# Designing a minibinder against the hydroxylase Tgr7_2199

The target is the PKHD-type hydroxylase Tgr7_2199 from Thioalkalivibrio sulfidiphilus.

Target sequence: MLLTIPELLDAAQLAEIRRLLADAPFTDGRYSAGADARRVKHNEEVDPSDTRVRALNQLVLMPLYRHETFQAAALPRKLSGAFFARYLPGMQYGAHVDDPVMGPEGGRYRTDVSVTVFIGEPQSYEGGELVVETDFGEQQVKLPAGHAVIYPSSSLHRVSPVTGGERLVAVAWAESMVRDPARRQMLYELYQVHEALRRDNPDAEVTRRAGHVRANLMRMWADV

Starting binder sequence: MTREERYLQFLVEELEDVEDLDGISQEEIADYFEEFAEFVKEVRAEDDPDEPPLTEAELRQMFAYYFFLALGKLDERRR

This is the structural model for those sequences.
Amino acid sequence: MLLTIPELLDAAQLAEIRRLLADAPFTDGRYSAGADARRVKHNEEVDPSDTRVRALNQLVLMPLYRHETFQAAALPRKLSGAFFARYLPGMQYGAHVDDPVMGPEGGRYRTDVSVTVFIGEPQSYEGGELVVETDFGEQQVKLPAGHAVIYPSSSLHRVSPVTGGERLVAVAWAESMVRDPARRQMLYELYQVHEALRRDNPDAEVTRRAGHVRANLMRMWADV
Amino acid sequence: MTREERYLQFLVEELEDVEDLDGISQEEIADYFEEFAEFVKEVRAEDDPDEPPLTEAELRQMFAYYFFLALGKLDERRR
């Protein structure tokens, strides 16, 4: 399931992130890629050891962690640190799937859900679409600053070449309590059904039943 | 002590006298990385000398993880 999270970051959060990134040390982006992805990756990332990354992580990951839609759709057990990537003209990321397990010795996690948070405005750069392949074709994603997109890390995806300006994003991964993307989608859709029922008919039996079914499916499928 | 505990403790000890944890320069971070990387290599060689060496990319990911854990631990101590 590919899902947009509108306005994850507000204007003040974006301004502070951009301020911190203005002088940040960008290096070769292949540090975060597995062997196969490294062959097609051409971008830059903030040096992950830079002390600004601590504040940048809080500015990005705290709103993400607290977001009701993200919680309901990704069902996160762990979040990675954020990687802050830029694509200058001539840069791109060829087609790949993410490494299935990432993180250092002592801090390993499965990459079940990929998160991209858009920091630059879509009109400020040319090309640089995130392209996610599905069974029914490609979906192109180029969102306003402060928006995020989430999708299964098992999806084949790429970033089309940037031909002007600068594409600036934060990337993170969630290890989900529910590994199966189809089960995550069913749980998210049932969450949406339950929320609509709670809003319109909070005391109805159908509302209670929808909540019970979702809770018991979570109990059956979650791994904590 | 596990490897992971040793990695964290190494950085806590290296950073405990730093007065401004938010003002560590790029050059200082590079020095901490090099010291940490040498320490990790020594620990791994002691535990399993036949273990393949880590790449620089892997060492940098380890450093970023343990560096921020160490800073967090020092922040707690300074409350």
């Amino acid at each position: 399931m590919l899902l947009t999270i509108p306005e994850l970051l507000d204007a003040a959060q974006l301004a502070e992130i951009r301020r911190l990134l203005a002088d940040a040390p960008f290096t070769d982006g292949r540090y975060s890629a597995g062997a196969d992805a490294r062959r097609v990756k051409h971008n830059e990332e903030v040096d992950p050891s830079d002390t600004r990354v601590r504040a940048l992580n809080q500015l990005v990951l705290m709103p993400l962690y607290r977001h009701e839609t993200f919680q309901a759709a990704a069902l996160p057990r762990k979040l990675s640190g954020a990687f802050f990537a830029r694509y200058l003209p001539g840069m791109q990321y060829g087609a790949h799937v993410d490494d299935p397990v990432m993180g250092p010795e002592g801090g390993r996690y499965r990459t079940d859900v990929s998160v991209t948070v858009f920091i630059g405005e879509p009109q400020s750069y040319e090309g640089g679409e995130l392209v996610v392949e599905t069974d029914f074709g490609e979906q192109q994603v180029k969102l306003p600053a402060g928006h995020a997109v989430i999708y299964p890390s098992s999806s084949l995806h790429r970033v089309s070449p940037v031909t002007g300006g600068e594409r600036l994003v934060a990337v993170a991964w969630a290890e989900s309590m529910v590994r199966d993307p189809a089960r995550r989608q069913m749980l998210y859709e049932l969450y949406q059904v339950h929320e609509a029922l709670r809003r319109d008919n909070p005391d109805a039996e159908v509302t209670r039943r929808a909540g019970h079914v979702r809770a018991n499916l979570m109990r059956m499928w979650a791994d904590v | 002590m596990t490897r992971e505990e040793r990695y964290l403790q190494f950085l806590v000890e290296e950073l405990e006298d730093v007065e401004d944890l938010d003002g560590i320069s790029q050059e200082e971070i590079a020095d901490y990385f090099e010291e940490f990387a040498e320490f990790v290599k020594e620990v791994r060689a002691e535990d399993d000398p036949d273990e393949p060496p880590l790449t620089e990319a892997e060492l940098r990911q380890m450093f970023a993880y343990y560096f921020f854990l160490a800073l967090g631990k020092l922040d707690e101590r300074r409350r």

Every structure and binding effect here is a model's prediction, presumably a reasonable guess, and none has been measured.

## 1. What does Arg44His do in the binder's second helix?

The starting binder has no reliable placement on the target, so Arg44 has no contacts to assign. Histidine is predicted to weaken binding. The placement remains uncertain, leaving the result unexplained. The parent sequence, meaning the best design so far, is unchanged.

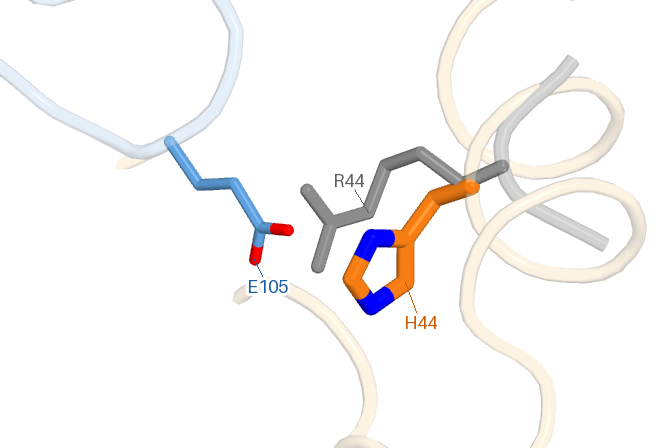
Arg44His near target Glu105, with the old binder overlaid on the new pose, the old side chain gray, the new one orange and the target blue. These views use one predicted model apiece and draw its polar contacts as dashes; some don't hold up in repeat predictions, and the text doesn't count them.

## 2. How does Phe68Asn fare in the third helix?

Binder Phe68 likewise has no dependable contacts. The substitution is expected to help and is carried forward. Asn68 forms a hydrogen bond to the backbone of target Pro48, suggesting that a polar amide can anchor this loop as a phenyl ring cannot.

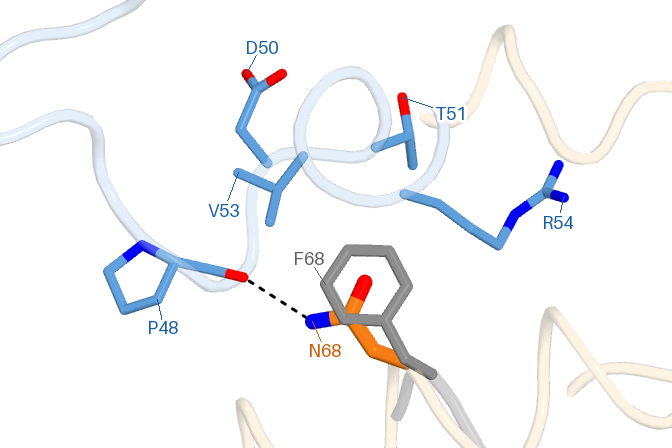
Phe68Asn with target Pro48, Asp50, Thr51, Val53 and Arg54.

## 3. What follows from Ala64Leu?

Ala64, in the binder's third helix, rests against target Pro48 and Ser49. Predicted affinity decreases sharply, so alanine stays. The binder no longer has a reliable placement, probably because leucine is too large for the space between helix and loop.

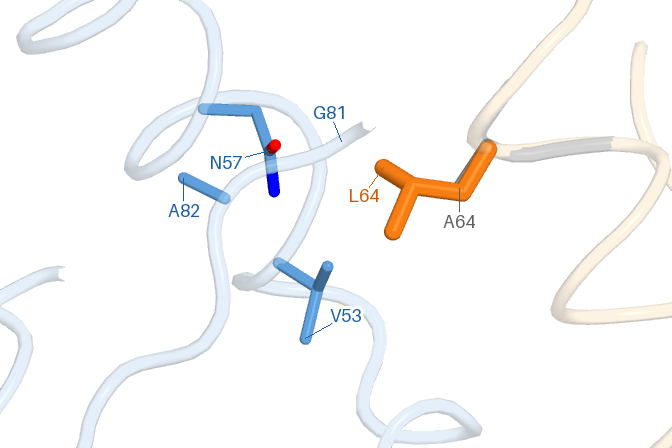
Ala64Leu with target Val53, Asn57, Gly81 and Ala82, the old binder overlaid on the new pose.

## 4. Does Thr55Ser affect binding?

Thr55 lies in a binder loop and makes no lasting target contact. Predicted binding is essentially unchanged, and threonine is retained. Serine also stays off the target, which may explain the result, although binder Gln26 now touches target Pro25.

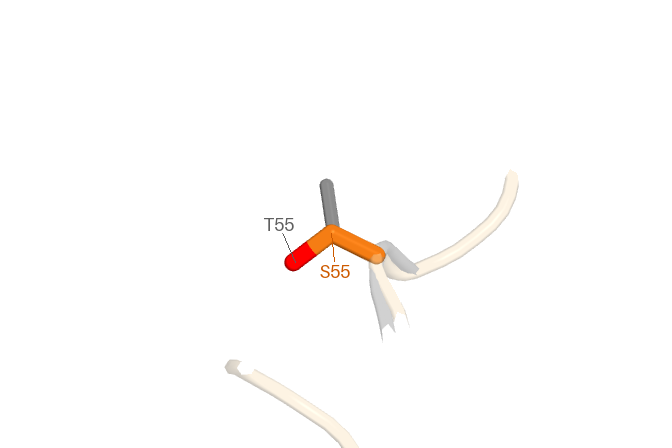
Thr55Ser, with no target residue near enough to draw.

## 5. What do Ala57Leu, Asn68Gln and Gly72Asp do together?

Along the binder's third helix, Ala57 has no steady partner, Asn68 bonds to the backbone of target Pro48, and Gly72 grazes target Arg54. The combination is predicted to strengthen binding greatly, and all three substitutions enter the parent sequence.

Leu57 lies against target Tyr31 and Asp72 against target Arg54, while binder Gln61 leaves target Pro104. Gln68 hydrogen-bonds to the target backbone at both Pro48 and Asp50 and touches Val53. Glutamine's longer reach and an acid beside arginine could both contribute, but this step cannot divide the credit.

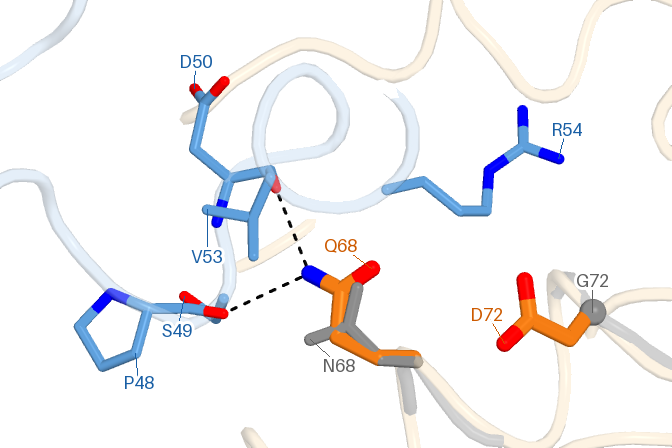
Asn68Gln and Gly72Asp with target Pro48, Ser49, Asp50, Val53 and Arg54.

## 6. How does the interface respond to Ile29Tyr?

Ile29, in the binder's second helix, sits against target Ser49. Tyrosine is strongly disfavored by the calculation and is dropped. It hydrogen-bonds to the backbone of target Ser49 and also touches Asp50 and Thr51, while binder Gln26 and Arg60 gain hydrogen bonds. However, binder Asp22 and Ile24 lose target Thr51, and binder Phe63 loses target Ser49. The larger ring may disturb a fit that new bonds cannot replace.

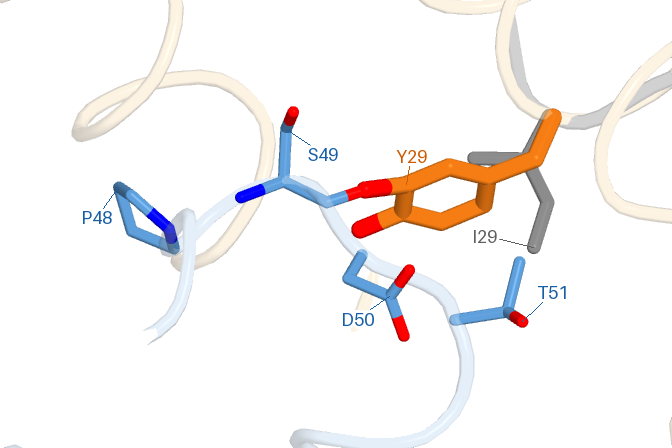
Ile29Tyr with target Pro48 through Thr51, the old binder overlaid on the new pose.

## 7. What happens when Asp22Ser removes a charge?

Binder loop residue Asp22 forms a salt bridge with target Arg54, and its backbone hydrogen-bonds to target Thr51. Predicted affinity holds steady, and the parent sequence stands. Serine keeps the backbone bond, while binder Asp72 forms a bridge to Arg54, possibly compensating.

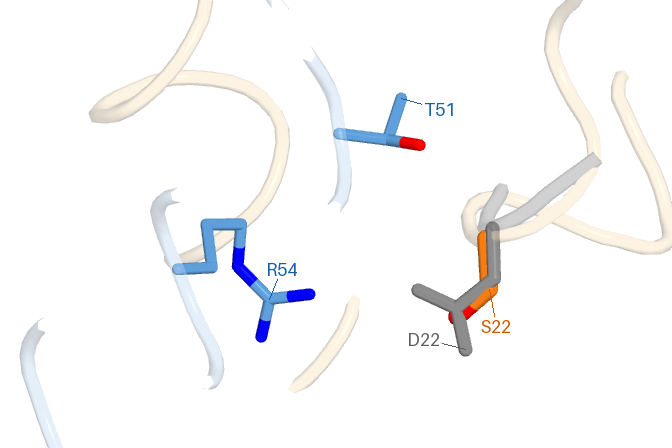
Asp22Ser with target Thr51 and Arg54.

## 8. What comes of Gln61Phe?

From the binder's third helix, Gln61 hydrogen-bonds to the backbone of target Tyr31. The calculation shows no clear preference, so glutamine stays. Phenylalanine nestles against target Tyr31, Ser32 and Pro48, perhaps trading the bond for packing of similar worth.

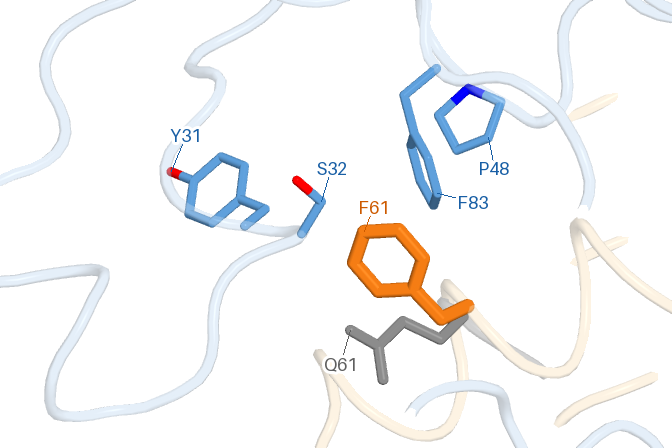
Gln61Phe with target Tyr31, Ser32, Pro48 and Phe83.

## 9. Does the longer acid of Asp75Glu matter?

Asp75, late in the binder's third helix, forms a salt bridge with target Arg54. The substitution is expected neither to help nor to hurt and is not kept. Glutamate preserves the bridge and adds packing, while binder Leu71 moves from Arg54 to target Thr51. Either acid seems able to reach the flexible arginine.

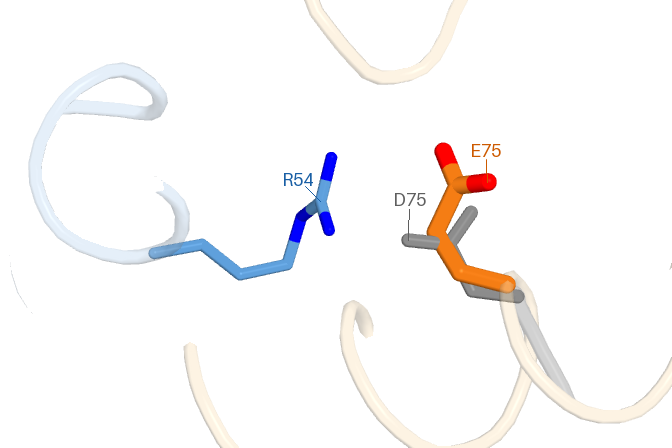
Asp75Glu with target Arg54.

## 10. How do Leu57Ala, Gln68Tyr and Asp75Glu combine?

Binder Leu57 touches target Tyr31, Gln68 engages target Pro48, Asp50 and Val53, and Asp75 pairs with target Arg54. The set is predicted to impair binding severely and is discarded.

Ala57 and Glu75 keep those partners. Tyr68 retains the Asp50 bond and touches Arg54, but loses Pro48 and Val53. Binder Asp22 and Ile24 also release target Thr51. Since Asp75Glu alone is neutral, the bulky tyrosine is a plausible cause, though it is not tested separately.

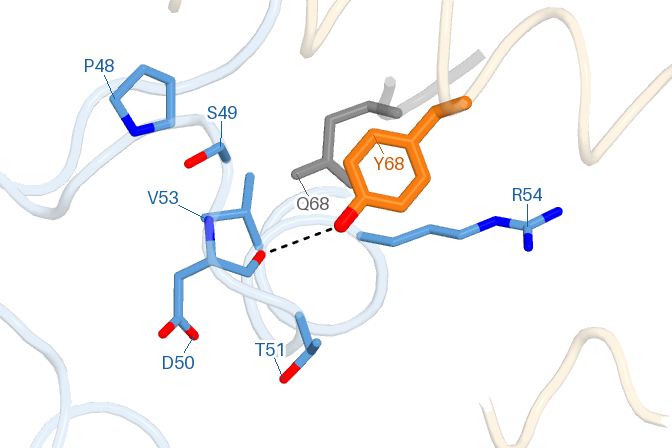
Gln68Tyr with target Pro48 through Thr51, Val53 and Arg54.

## 11. What does the charge reversal Asp22Arg bring?

Binder Asp22 pairs with target Arg54 and bonds through its backbone to target Thr51. Predicted binding barely changes, and aspartate remains. Arginine keeps the backbone bond but puts a positive charge near Arg54, which now pairs with binder Asp72. As with serine, the side chain here appears to count for little.

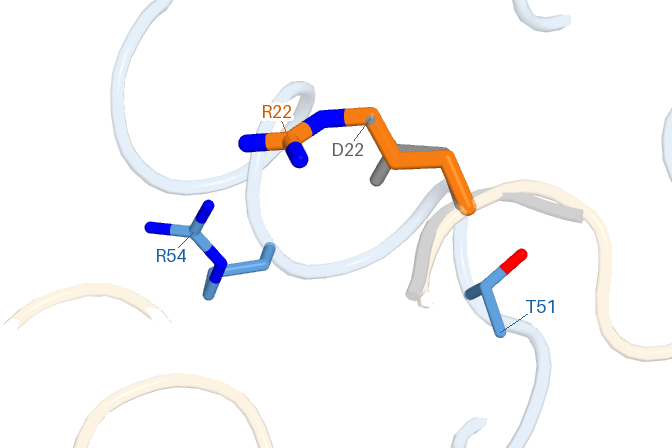
Asp22Arg with target Thr51 and Arg54.

## 12. What does Leu57Ala do alone?

Binder Leu57 leans on target Tyr31. Predicted affinity stays about level, and leucine is retained. Alanine loses the contact, while binder Gln61 and Met62 gain packing along target Gly103 to Glu105. Leucine thus seems dispensable, pointing to positions 68 and 72 for the gain in step 5 and further implicating Tyr68 in step 10.

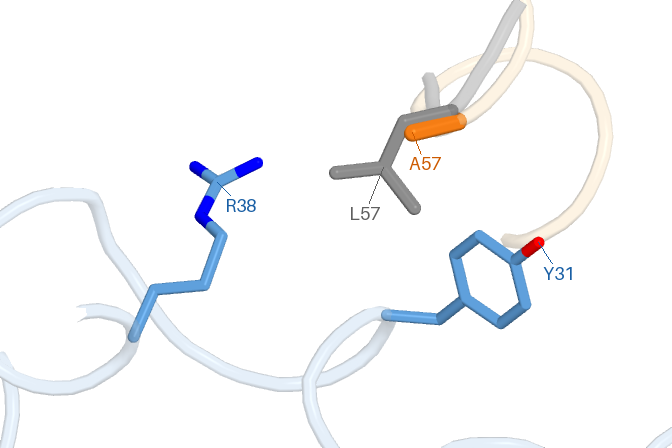
Leu57Ala with target Tyr31 and Arg38.

## 13. What is the joint effect of Glu14Leu, Gln61Phe and Gln68Asn?

Glu14, in the binder's first helix, has no steady target contact. Gln61 bonds to the target backbone at Tyr31, and Gln68 does so at Pro48 and Asp50. Together the substitutions are expected to hurt considerably, and none is kept.

Leu14 stays off the target, and Phe61 meets target Phe83, Gly103 and Pro104. Asn68 keeps only the Pro48 bond, and binder Gln26 also loses target Asp50. With Gln61Phe neutral alone, the shorter amide is the likeliest cause, although Leu14 could contribute.

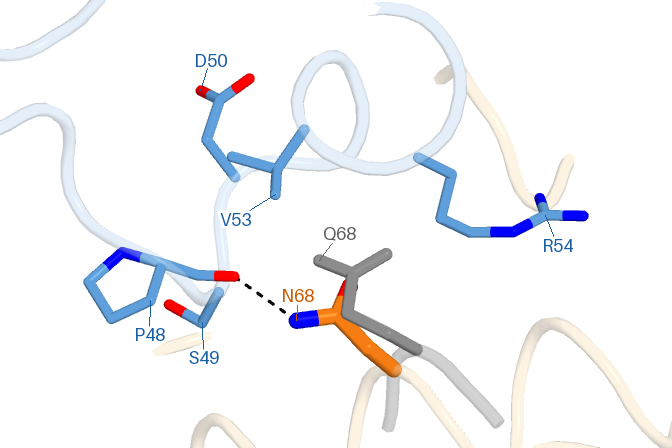
Gln68Asn with target Pro48, Ser49, Asp50, Val53 and Arg54.

## 14. How does Arg3His fare?

Arg3, in the binder's first helix, forms a salt bridge with target Glu105. The calculation treats the substitution as neutral, so arginine stays. Histidine only brushes Glu105, and binder Phe67 loses target Thr51. The bridge may add little, as is common for charge pairs exposed to water.

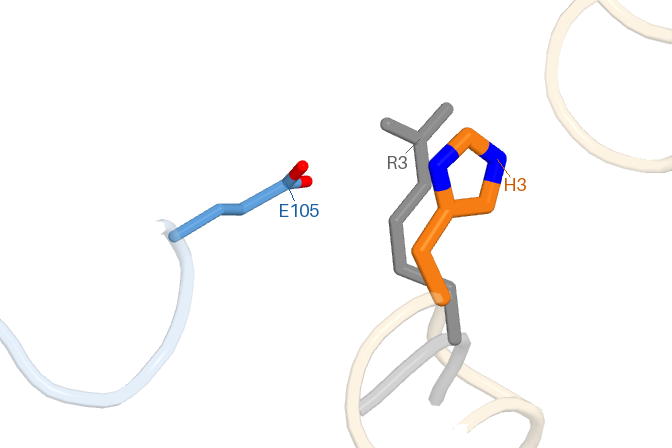
Arg3His with target Glu105.

## 15. What happens when Asp75Trp swaps an acid for a ring?

Binder Asp75 is paired with target Arg54. Tryptophan is predicted to improve binding and joins the parent sequence. It lies against Arg54, while binder Asp22 loses its bridge to that residue and binder Leu71 shifts to target Thr51. A broad aromatic face may suit arginine's flat, charged end, especially with binder Asp72 supplying a salt bridge.

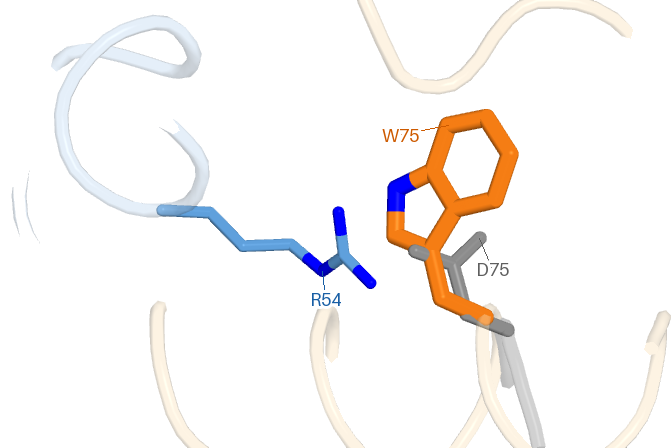
Asp75Trp with target Arg54.

## 16. What results from Phe67Tyr, Gln68Ser and Asp72Glu?

In the binder's third helix, Phe67 covers target Ser49 and Thr51, Gln68 holds target Pro48, Asp50 and Val53, and Asp72 pairs with target Arg54. Predicted affinity decreases steeply, and the parent sequence stands.

The binder shifts, leaving Tyr67 and Glu72 without steady contacts and Ser68 just skimming Arg54. Serine is probably too short to reproduce glutamine's bonds, but any of the three substitutions could contribute.

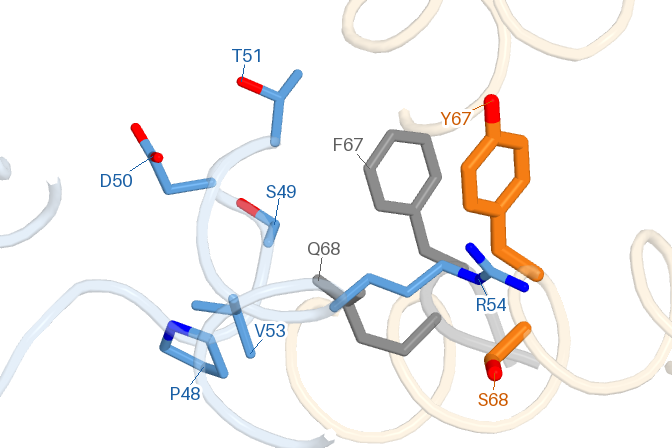
Gln68Ser and Phe67Tyr with target Pro48 through Thr51, Val53 and Arg54.

## 17. What does Ala64Ile do?

Binder Ala64 sits against target Pro48 and Ser49. Isoleucine is predicted to weaken binding greatly and is rejected. It touches only Pro48, while binder Leu57 and Gln61 lose target Tyr31 and binder Arg3 loses target Glu105. As with leucine, the added bulk probably prevents the helix from seating closely.

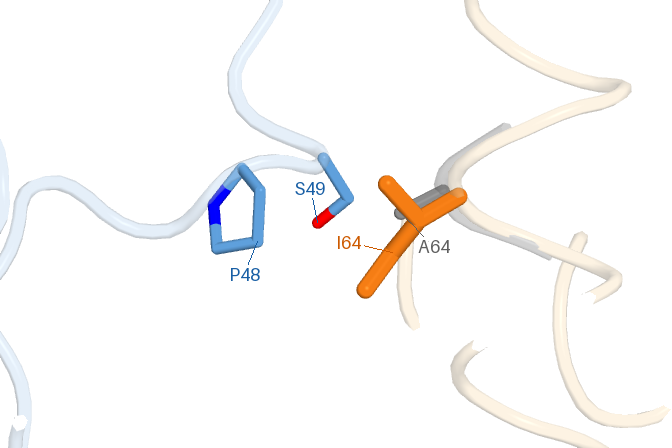
Ala64Ile with target Pro48 and Ser49.

## 18. How does Arg44Lys compare?

In the current parent sequence, binder Arg44 forms a salt bridge with target Glu105. Predicted binding is much the same, and arginine stays. Lysine preserves the bridge, and binder Tyr65 gains a hydrogen bond to the backbone of target Gly106. Either long, positive side chain seems to serve, whereas the shorter, mostly neutral histidine is disfavored in the starting design.

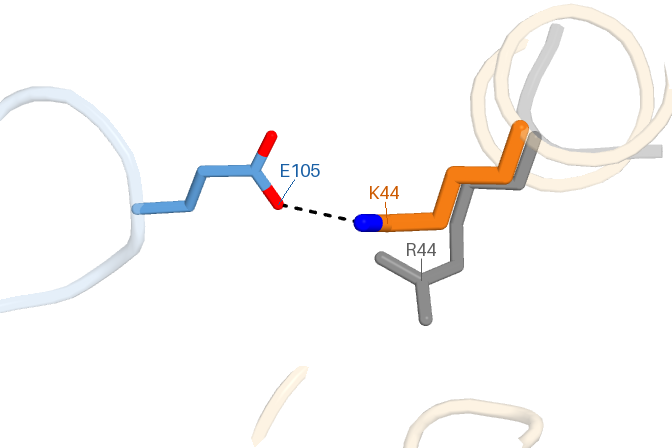
Arg44Lys with target Glu105.

## What does this target want from a binder?

The best design comes from step 15 and carries Ala57Leu, Phe68Gln, Gly72Asp and Asp75Trp. It is predicted to bind far better than the start, with a confidently modelled interface.

Final binder sequence: MTREERYLQFLVEELEDVEDLDGISQEEIADYFEEFAEFVKEVRAEDDPDEPPLTELELRQMFAYYFQLALDKLWERRR

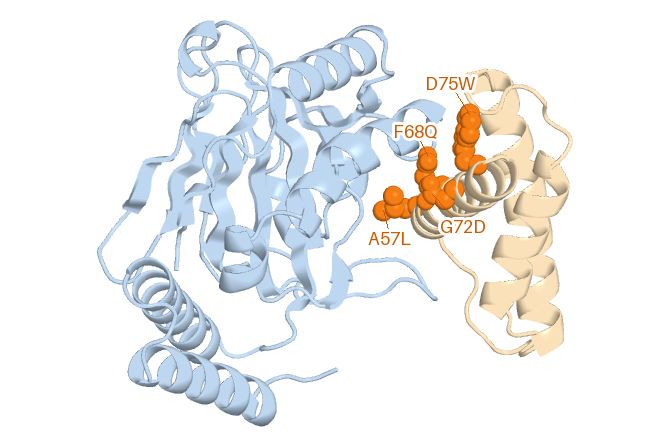
The whole final complex, with the target pale blue, the binder pale orange and side chains that differ from the start as orange spheres.

The predictions favor a helix seated closely against the target's Pro48 to Asp50 loop and neighboring Thr51. On the binder, this means a small alanine at 64 and a glutamine at 68, long enough to bond to the target backbone at both Pro48 and Asp50. Hydrophobic binder residues Ile24, Ile29, Phe63, Phe67 and Leu71 surround target Ser49 and Thr51. Beside target Arg54, the favored arrangement is tryptophan at 75 with aspartate at 72, though the aspartate is never tested alone.

Binder positions 3, 22, 55, 57 and 61 tolerate the single substitutions tried, and position 44 accepts arginine or lysine opposite target Glu105. The predictions argue against added bulk at 64 and tyrosine at 29. They also caution against replacing Gln68, since every combination that does so has much weaker predicted binding.